Researcher: A tryptophan on a strand marks our site on the target, a PemK/MazF family toxin from Fructobacillus. The binder is a nanobody, numbered sequentially rather than by an antibody scheme.

Target: MYRPRQGDIIWLDFDPALGIEIKKRRPALVVSSNKFHVITKMVLVVPITSQLRKWKSRFLLNGYQVKGQVNTNQLYSFDLSQRRPIFIQKFKKQDFYQVMDLIHGNFDDSSIHKKKPLGLFLFHLNTLPNKSGTRIIRVI

Starting binder: QVQLVESGGGLVQVGGSLRLSCVVSGSIFSLLLMGWYRQAPGKRREMVADIVINGNTNYAGSVKGRFTISRDNAKKTSYLQMNNVKPEDTGVYYCRLEDYGSYWGQGTQVTVSS

Backbone model:
């Protein structure tokens, strides 16, 4: 049996679904850690959709066999045992960090409206100057 | 709108060979899974073979070793090479595409005669 891992693009059943939830069999990106999967028996995924939007929460796939956008607005927690997951390909590390930035942004209610490259922040978390408490190196 | 057009069906003698083709046209993003199903008279439609965009293939046990599925992504086409055909291979063969939607062709008749 295939066991999904973080960064896998998989193809799975989203049904049953209600309302505006994603329906049918769709590709998705596995975002949960392997530790989360072991502890909870669940996998967190974000769907990949062919309905393209110019929303900041969308990440367009480039250089993948799967085409479409990662929809970071719809985070699902699934037991995949009944959802017939099929592995397609691995997500690129740099793209994964950008998607995680978008997902994290969904939890940010601060008044800061400027987009920060969370990928740069994650790369430099261990190197932030604690004395000054002010410098963050950004990758453009 | 997505359209699937099968071709290559017809009459074939027992032990012979036939190649089915399915061309996909219309607004499609990914060709995640392409496949072939068949339906004999009085029987349920059954999977024959499929191929995932990553190249992985699956075959029904009754055709394994005799049929080969392949795909040409540039031409948006799947192929079913049917070798050493048997009378039980007779039926209507349907092209299937799974992408963000699920799509079927209209079917092509394959008749195996002795």
């Amino acid at each position: 049996m295939y066991r999904p891992r973080q960064g896998d693009i998989i193809w799975l059943d989203f049904d049953p679904a209600l309302g505006i939830e994603i329906k049918k069999r769709r590709p998705a990106l596995v975002v949960s850690s392997n530790k989360f999967h072991v502890i909870t028996k669940m996998v967190l995924v974000v769907p990949i959709t062919s309905q393209l939007r110019k929303w900041k929460s969308r990440f367009l796939l480039n250089g993948y066999q799967v085409k479409g956008q990662v929809n970071t607005n719809q985070l699902y927690s699934f037991d995949l045992s009944q959802r017939r997951p099929i592995f397609i390909q691995k997500f690129k590390k740099q793209d994964f960090y950008q998607v995680m930035d978008l997902i994290h942004g969904n939890f940010d209610d601060s008044s800061i409206h400027k987009k920060k490259p969370l990928g740069l922040f994650l790369f430099h978390l261990n190197t932030l100057p604690n004395k000054s408490g002010t410098r963050i190196i950004r990758v453009i | 709108q997505v359209q699937l057009v099968e071709s290559g069906g017809g009459l074939v003698q027992v032990g012979g060979s036939l190649r089915l083709s399915c061309v996909v046209s219309g607004s499609i993003f990914s060709l995640l899974l392409m496949g072939w199903y068949r339906q004999a008279p009085g029987k349920r439609r059954e999977m024959v073979a499929d191929i995932v965009i990553n190249g992985n293939t699956n075959y029904a046990g009754s055709v394994k070793g005799r049929f080969t599925i392949s795909r040409d992504n540039a031409k948006k086409t799947s192929y079913l090479q049917m070798n050493n055909v048997k009378p039980e291979d007779t039926g209507v063969y349907y092209c299937r595409l799974e992408d963000y939607g699920s799509y079927w062709g209209q079917g092509t008749q394959v008749t195996v005669s002795s």

Modeller: That is the target's W11. No binder here has been made or tested; structures and binding effects alike are predictions.

Researcher: The first round changes the binder's CDR3: Y to W at position 100 and G to L at position 101. Y100 packs against target P27, T49 and S50 and hydrogen-bonds with R26 and K67; G101 has no steady contact. Does binding survive intact?

Modeller: No, it is predicted to weaken, with no reliable pose to show new contacts. Tryptophan may not reproduce tyrosine's fit, or the loop may need glycine's flexibility.

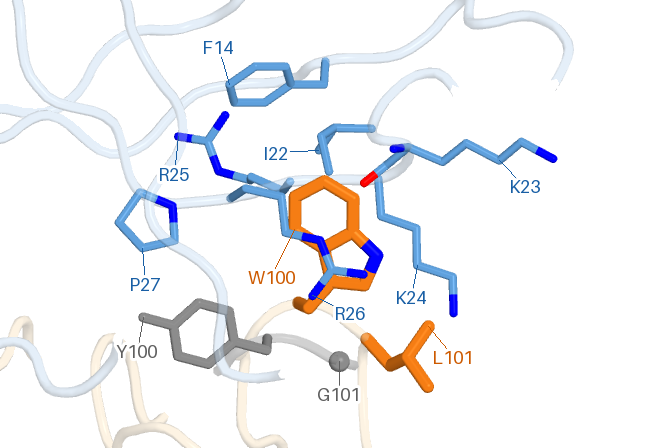
Y100W and G101L overlaid on the starting pose near target R25, R26 and P27, with old side chains gray, new ones orange and target residues blue. These views use one predicted model apiece and draw its polar contacts as dashes; the text goes by what most predictions agree on, which may be fewer bonds.

Researcher: In CDR1, L32 rests against target W11, P27 and V66. Will L to W at position 32 strengthen engagement?

Modeller: No, weaker engagement is predicted, with uncertain placement. An indole is probably too bulky here.

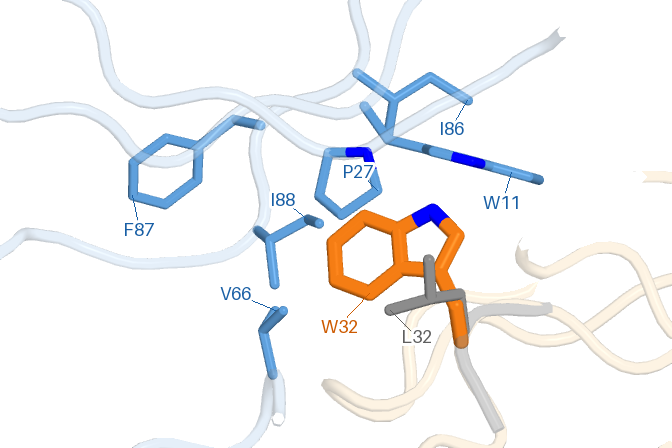
L32W overlaid on the starting pose near target W11, P27 and V66.

Researcher: Next come F to Y at position 29, S to L at position 30 and D to T at position 99. F29 contacts target S50, L52 and K67, S30 hydrogen-bonds to K67's backbone, and D99 grazes W11 and R25. How does this compare with the incumbent, our best so far?

Modeller: It binds worse in the model and finds no dependable pose. Leucine cannot make serine's hydrogen bond, though any of the three could be responsible.

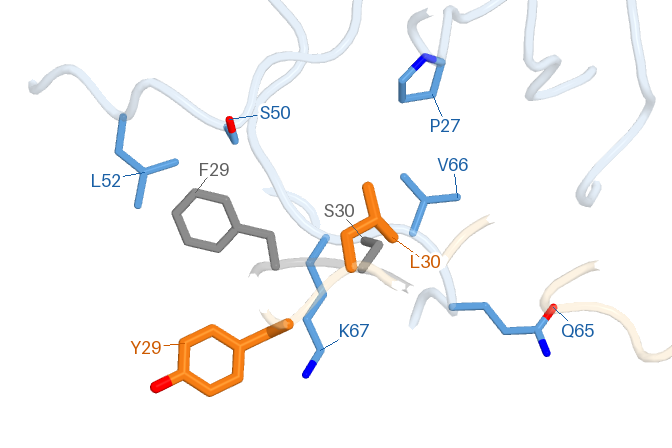
F29Y and S30L overlaid on the starting pose near target S50, L52 and K67.

Researcher: Is F to Y at position 29 deleterious alongside L to A at position 32, which trims the side chain touching target W11, P27 and V66?

Modeller: Yes, predicted deleterious, with the pose unresolved. Alanine may leave a gap, but the tyrosine's effect cannot be separated.

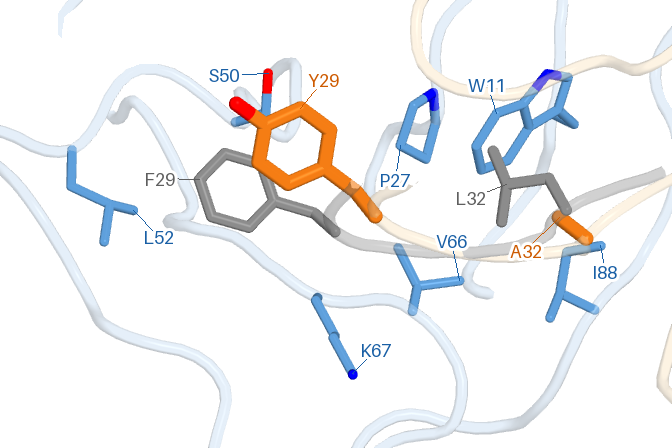
F29Y and L32A near target W11, P27 and K67.

Researcher: In CDR2, V52 leans on target I86. Claim: V to N at position 52 leaves binding about equal. True or false?

Modeller: False; the prediction is worse, with no clear placement. A polar amide probably makes a poor partner for isoleucine.

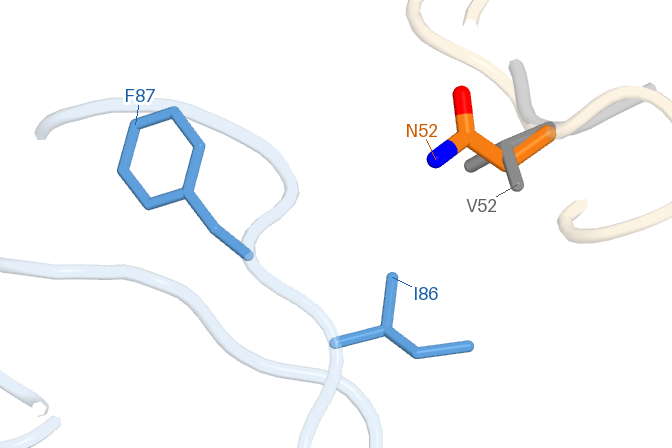
V52N beside target I86 and F87.

Researcher: Take E to M at position 98, against target W11, and Y to T at position 100, against P27, T49 and S50. Might this bind more poorly?

Modeller: Yes, poorer binding is expected, and the pose is uncertain. Threonine lacks tyrosine's broad ring and reach, which may explain it, though methionine could contribute.

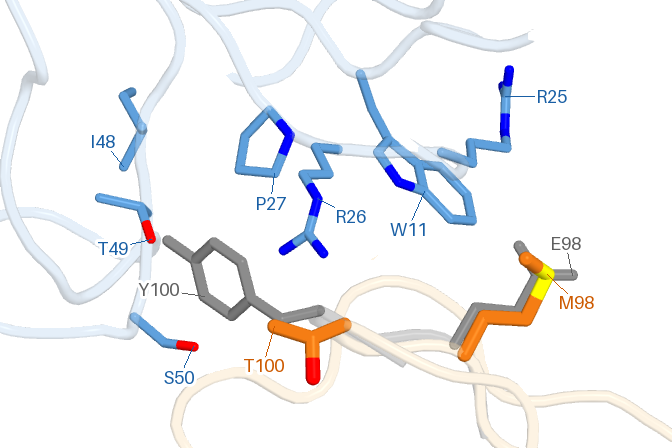
E98M and Y100T near target W11, P27 and T49.

Researcher: Does binding survive S to N at position 30, L to M at position 33 and E to D at position 98? S30 bonds to the target's K67 backbone; L33 and E98 touch W11.

Modeller: No, it weakens in the prediction. Without a trustworthy pose, contacts cannot explain why. The starting design remains the incumbent.

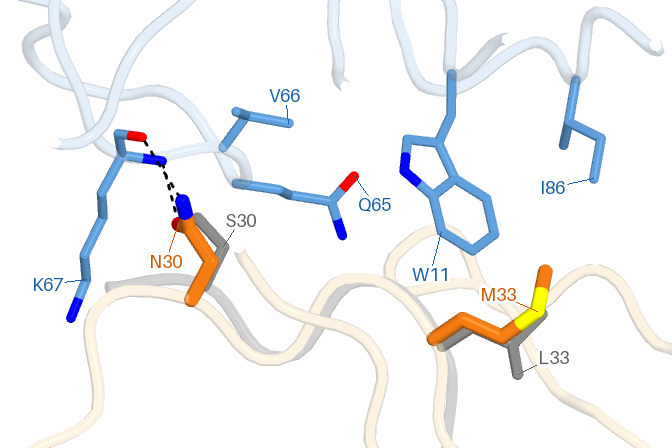
S30N and L33M near target W11 and K67.

Researcher: Will N to R at position 58, in CDR2, with E to Q at position 98 strengthen engagement? N58 has no steady contact, and E98 lies against target W11.

Modeller: Yes, stronger engagement is predicted, and both carry forward. R58 reaches target I86 and Q98 stays on W11. Binder D99 gains a backbone hydrogen bond with W11, while L32 loses contact with it. Arginine's long chain may add packing, or a neutral amide may suit the indole better than a charge.

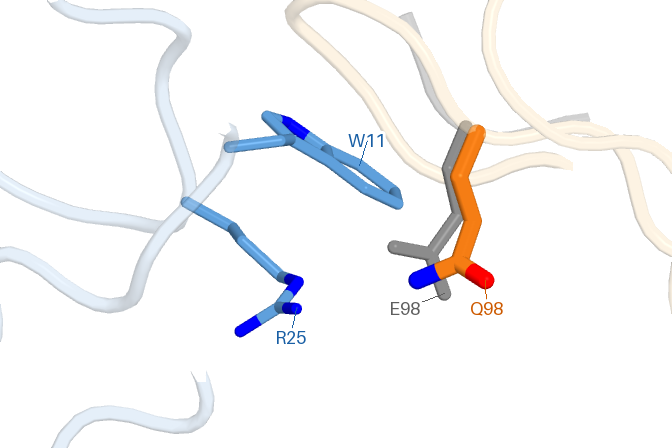
E98Q beside target W11 and R25.

Researcher: Now N to A at position 54, with Q to E at position 98. N54 currently packs against target I88 and bonds to its backbone; Q98 touches W11. How does that compare?

Modeller: Worse than the incumbent, by prediction, with no settled pose. Alanine gives up a hydrogen bond and the charge returns beside W11; either could hurt.

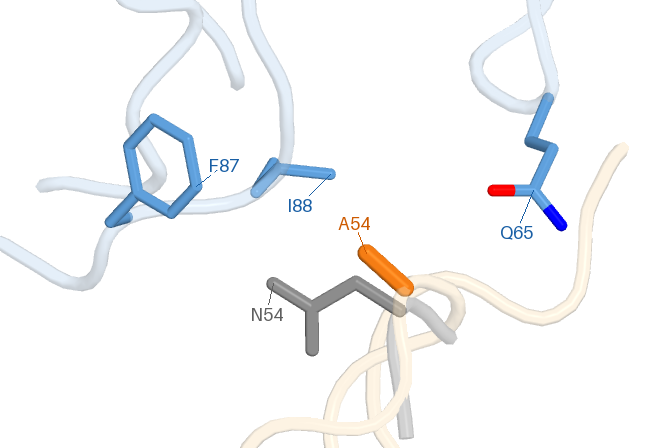
N54A near target Q65, F87 and I88.

Researcher: Is D to E at position 50 with N to T at position 54 deleterious? In CDR2, D50 has no steady contact, while N54 holds target I88.

Modeller: No, the pair is predicted to be advantageous and joins the incumbent. E50 forms a salt bridge with target R25, plausibly through its extra reach. T54 keeps the I88 bond and adds packing against Q65. Elsewhere in the binder, L32 regains target W11, V52 reaches I88 and N56 bonds to F87's backbone, while S30, I53 and D99 lose hydrogen bonds.

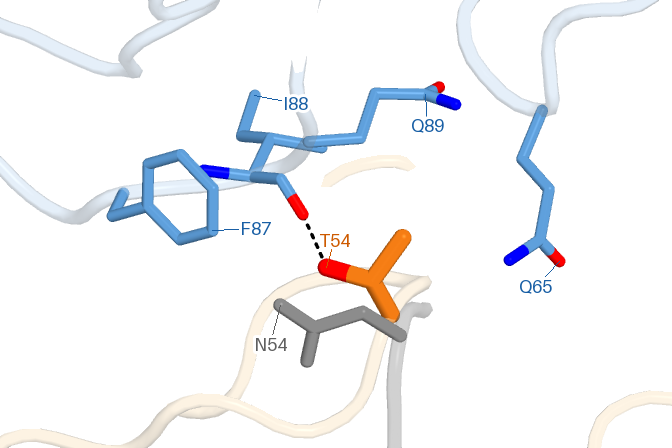
N54T near target Q65, F87 and I88.

Researcher: F29 now touches target S50 and K67. R58 packs against I86 and R84, despite sharing the latter's charge. Claim: F to Y at position 29 with R to W at position 58 binds about equally.

Modeller: False; it is predicted to be far worse, with no reliable pose. A rigid indole may fit badly where arginine bends. However, every variant carrying Y29 has lost, always alongside other mutations, so blame is unclear.

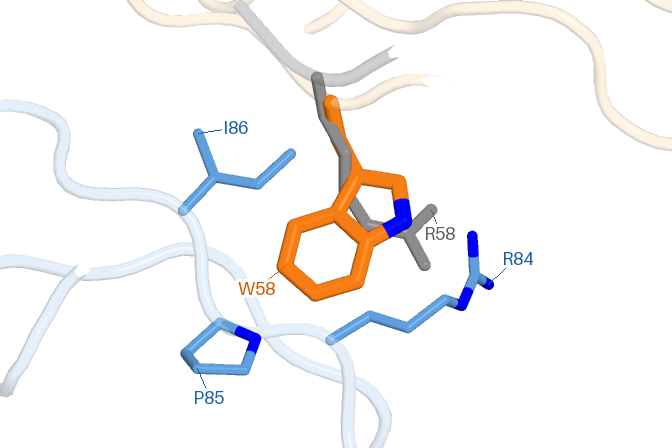
R58W near target R84, P85 and I86.

Researcher: S30 now lacks a steady contact. Might S to N at position 30, alone, bind more poorly?

Modeller: No, it should bind better, the model says, and it is kept. N30 hydrogen-bonds to the backbone of target Q65 and K67 and packs against V66 and K67. The longer amide apparently bridges what serine cannot. Its earlier loss may reflect the accompanying mutations or the different background.

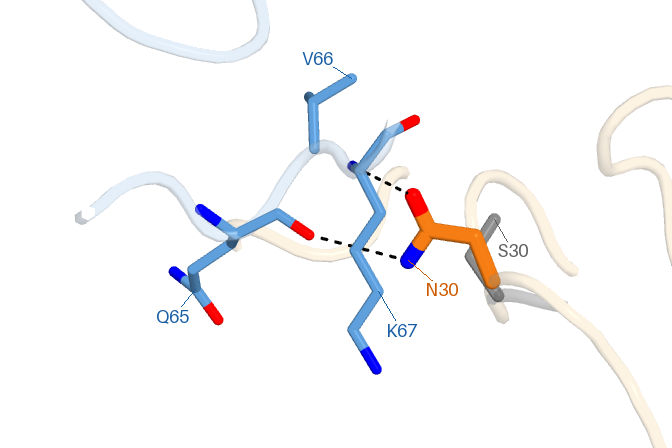
S30N beside target Q65, V66 and K67.

Researcher: Does binding survive F to W at position 29, L to M at position 33 and S to D at position 102? F29 covers target S50, K67 and G68, L33 touches W11, and CDR3's S102 has no steady partner.

Modeller: Yes, and it is predicted to improve, so all three stay. W29 keeps that packing and adds a hydrogen bond from its backbone to K67. M33 remains on W11, and D102 still lacks a partner. Binder V52 gains target W11 and N56 packs against F87, though Y100 loses I48 and R96 nears the like-charged R25. The larger ring may help, but its share is unknown.

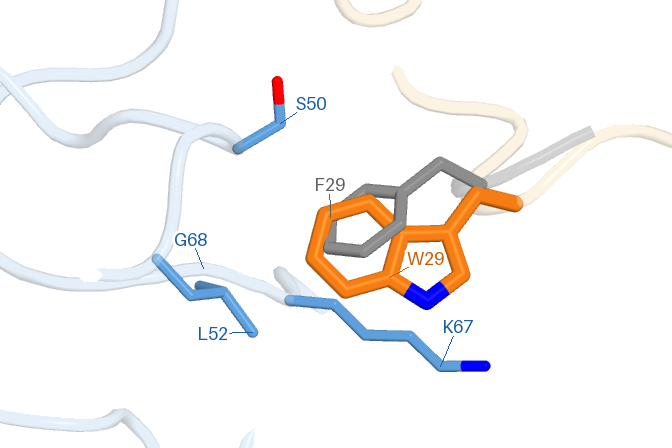
F29W near target S50, K67 and G68.

Researcher: Will W to D at position 29 and N to W at position 56 strengthen engagement? W29 spans target S50, K67 and G68; N56, in CDR2, packs against F87 and bonds to its backbone.

Modeller: No, the prediction is far weaker, and placement is uncertain. Both a broad packing surface and a hydrogen-bonding amide disappear, and either could matter.

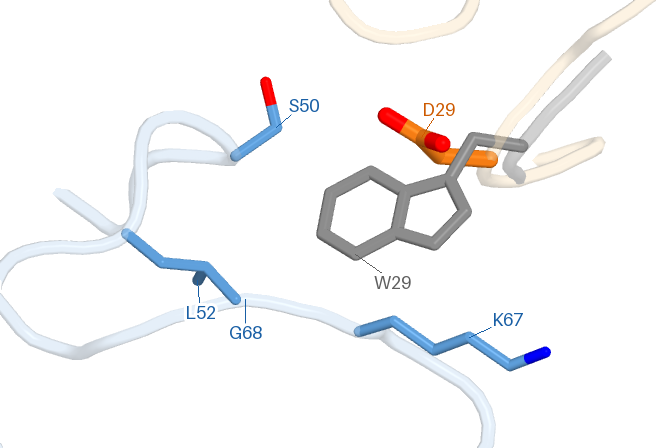
W29D near target S50, K67 and G68.

Researcher: T54 sits against target Q65 and I88, bonding to the latter's backbone. How does T to E at position 54 compare?

Modeller: Far worse in the model, with no dependable pose. Asparagine and threonine can both donate a hydrogen bond to a backbone carbonyl; glutamate cannot, and its charge probably sits poorly beside isoleucine.

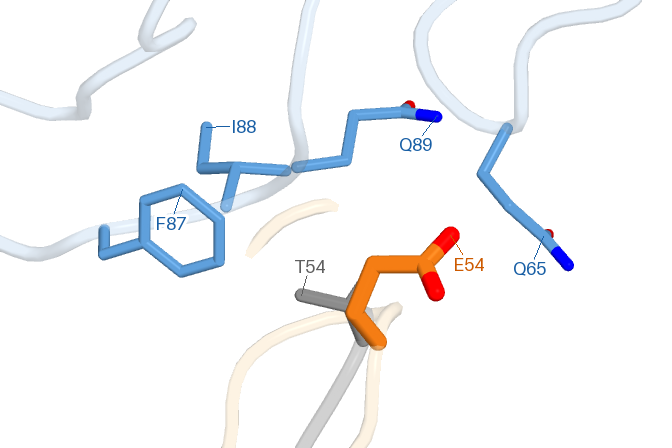
T54E near target Q65, F87 and I88.

Researcher: Which design is best overall?

Modeller: The incumbent from round thirteen, predicted to bind far better than the start, with a confident interface: QVQLVESGGGLVQVGGSLRLSCVVSGSIWNLLMMGWYRQAPGKRREMVAEIVITGNTRYAGSVKGRFTISRDNAKKTSYLQMNNVKPEDTGVYYCRLQDYGDYWGQGTQVTVSS

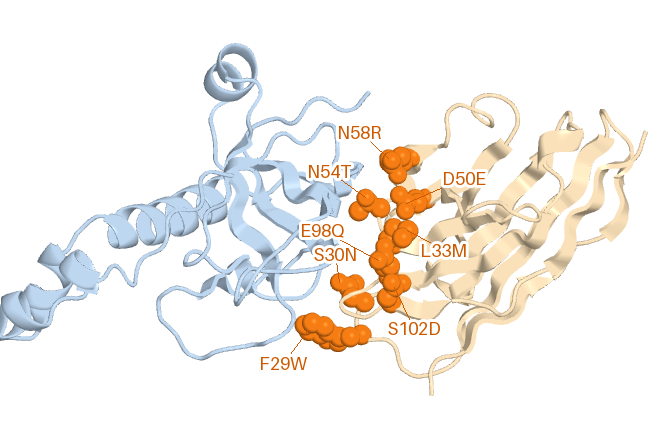
The final complex, with the target pale blue, the binder pale orange and changed side chains as orange spheres.

Researcher: What does this target want?

Modeller: The predictions favor moderately sized hydrophobic binder residues at 32, 33 and 52, with neutral Q98, around target W11 and the nearby P27 and I86. They favor tryptophan at 29 and tyrosine at 100 against the S50 and K67 loops, and small, neutral hydrogen-bonding side chains at 30, 54 and 56 facing the target's backbone. E50 reaches target R25, and R58 packs against I86.

Single mutations argue against tryptophan at 32, asparagine at 52 and glutamate at 54. Tyrosine or aspartate at 29, tryptophan at 56 or 58, and replacing Y100 also look unfavorable, but appear only in combinations, so those warnings are less certain.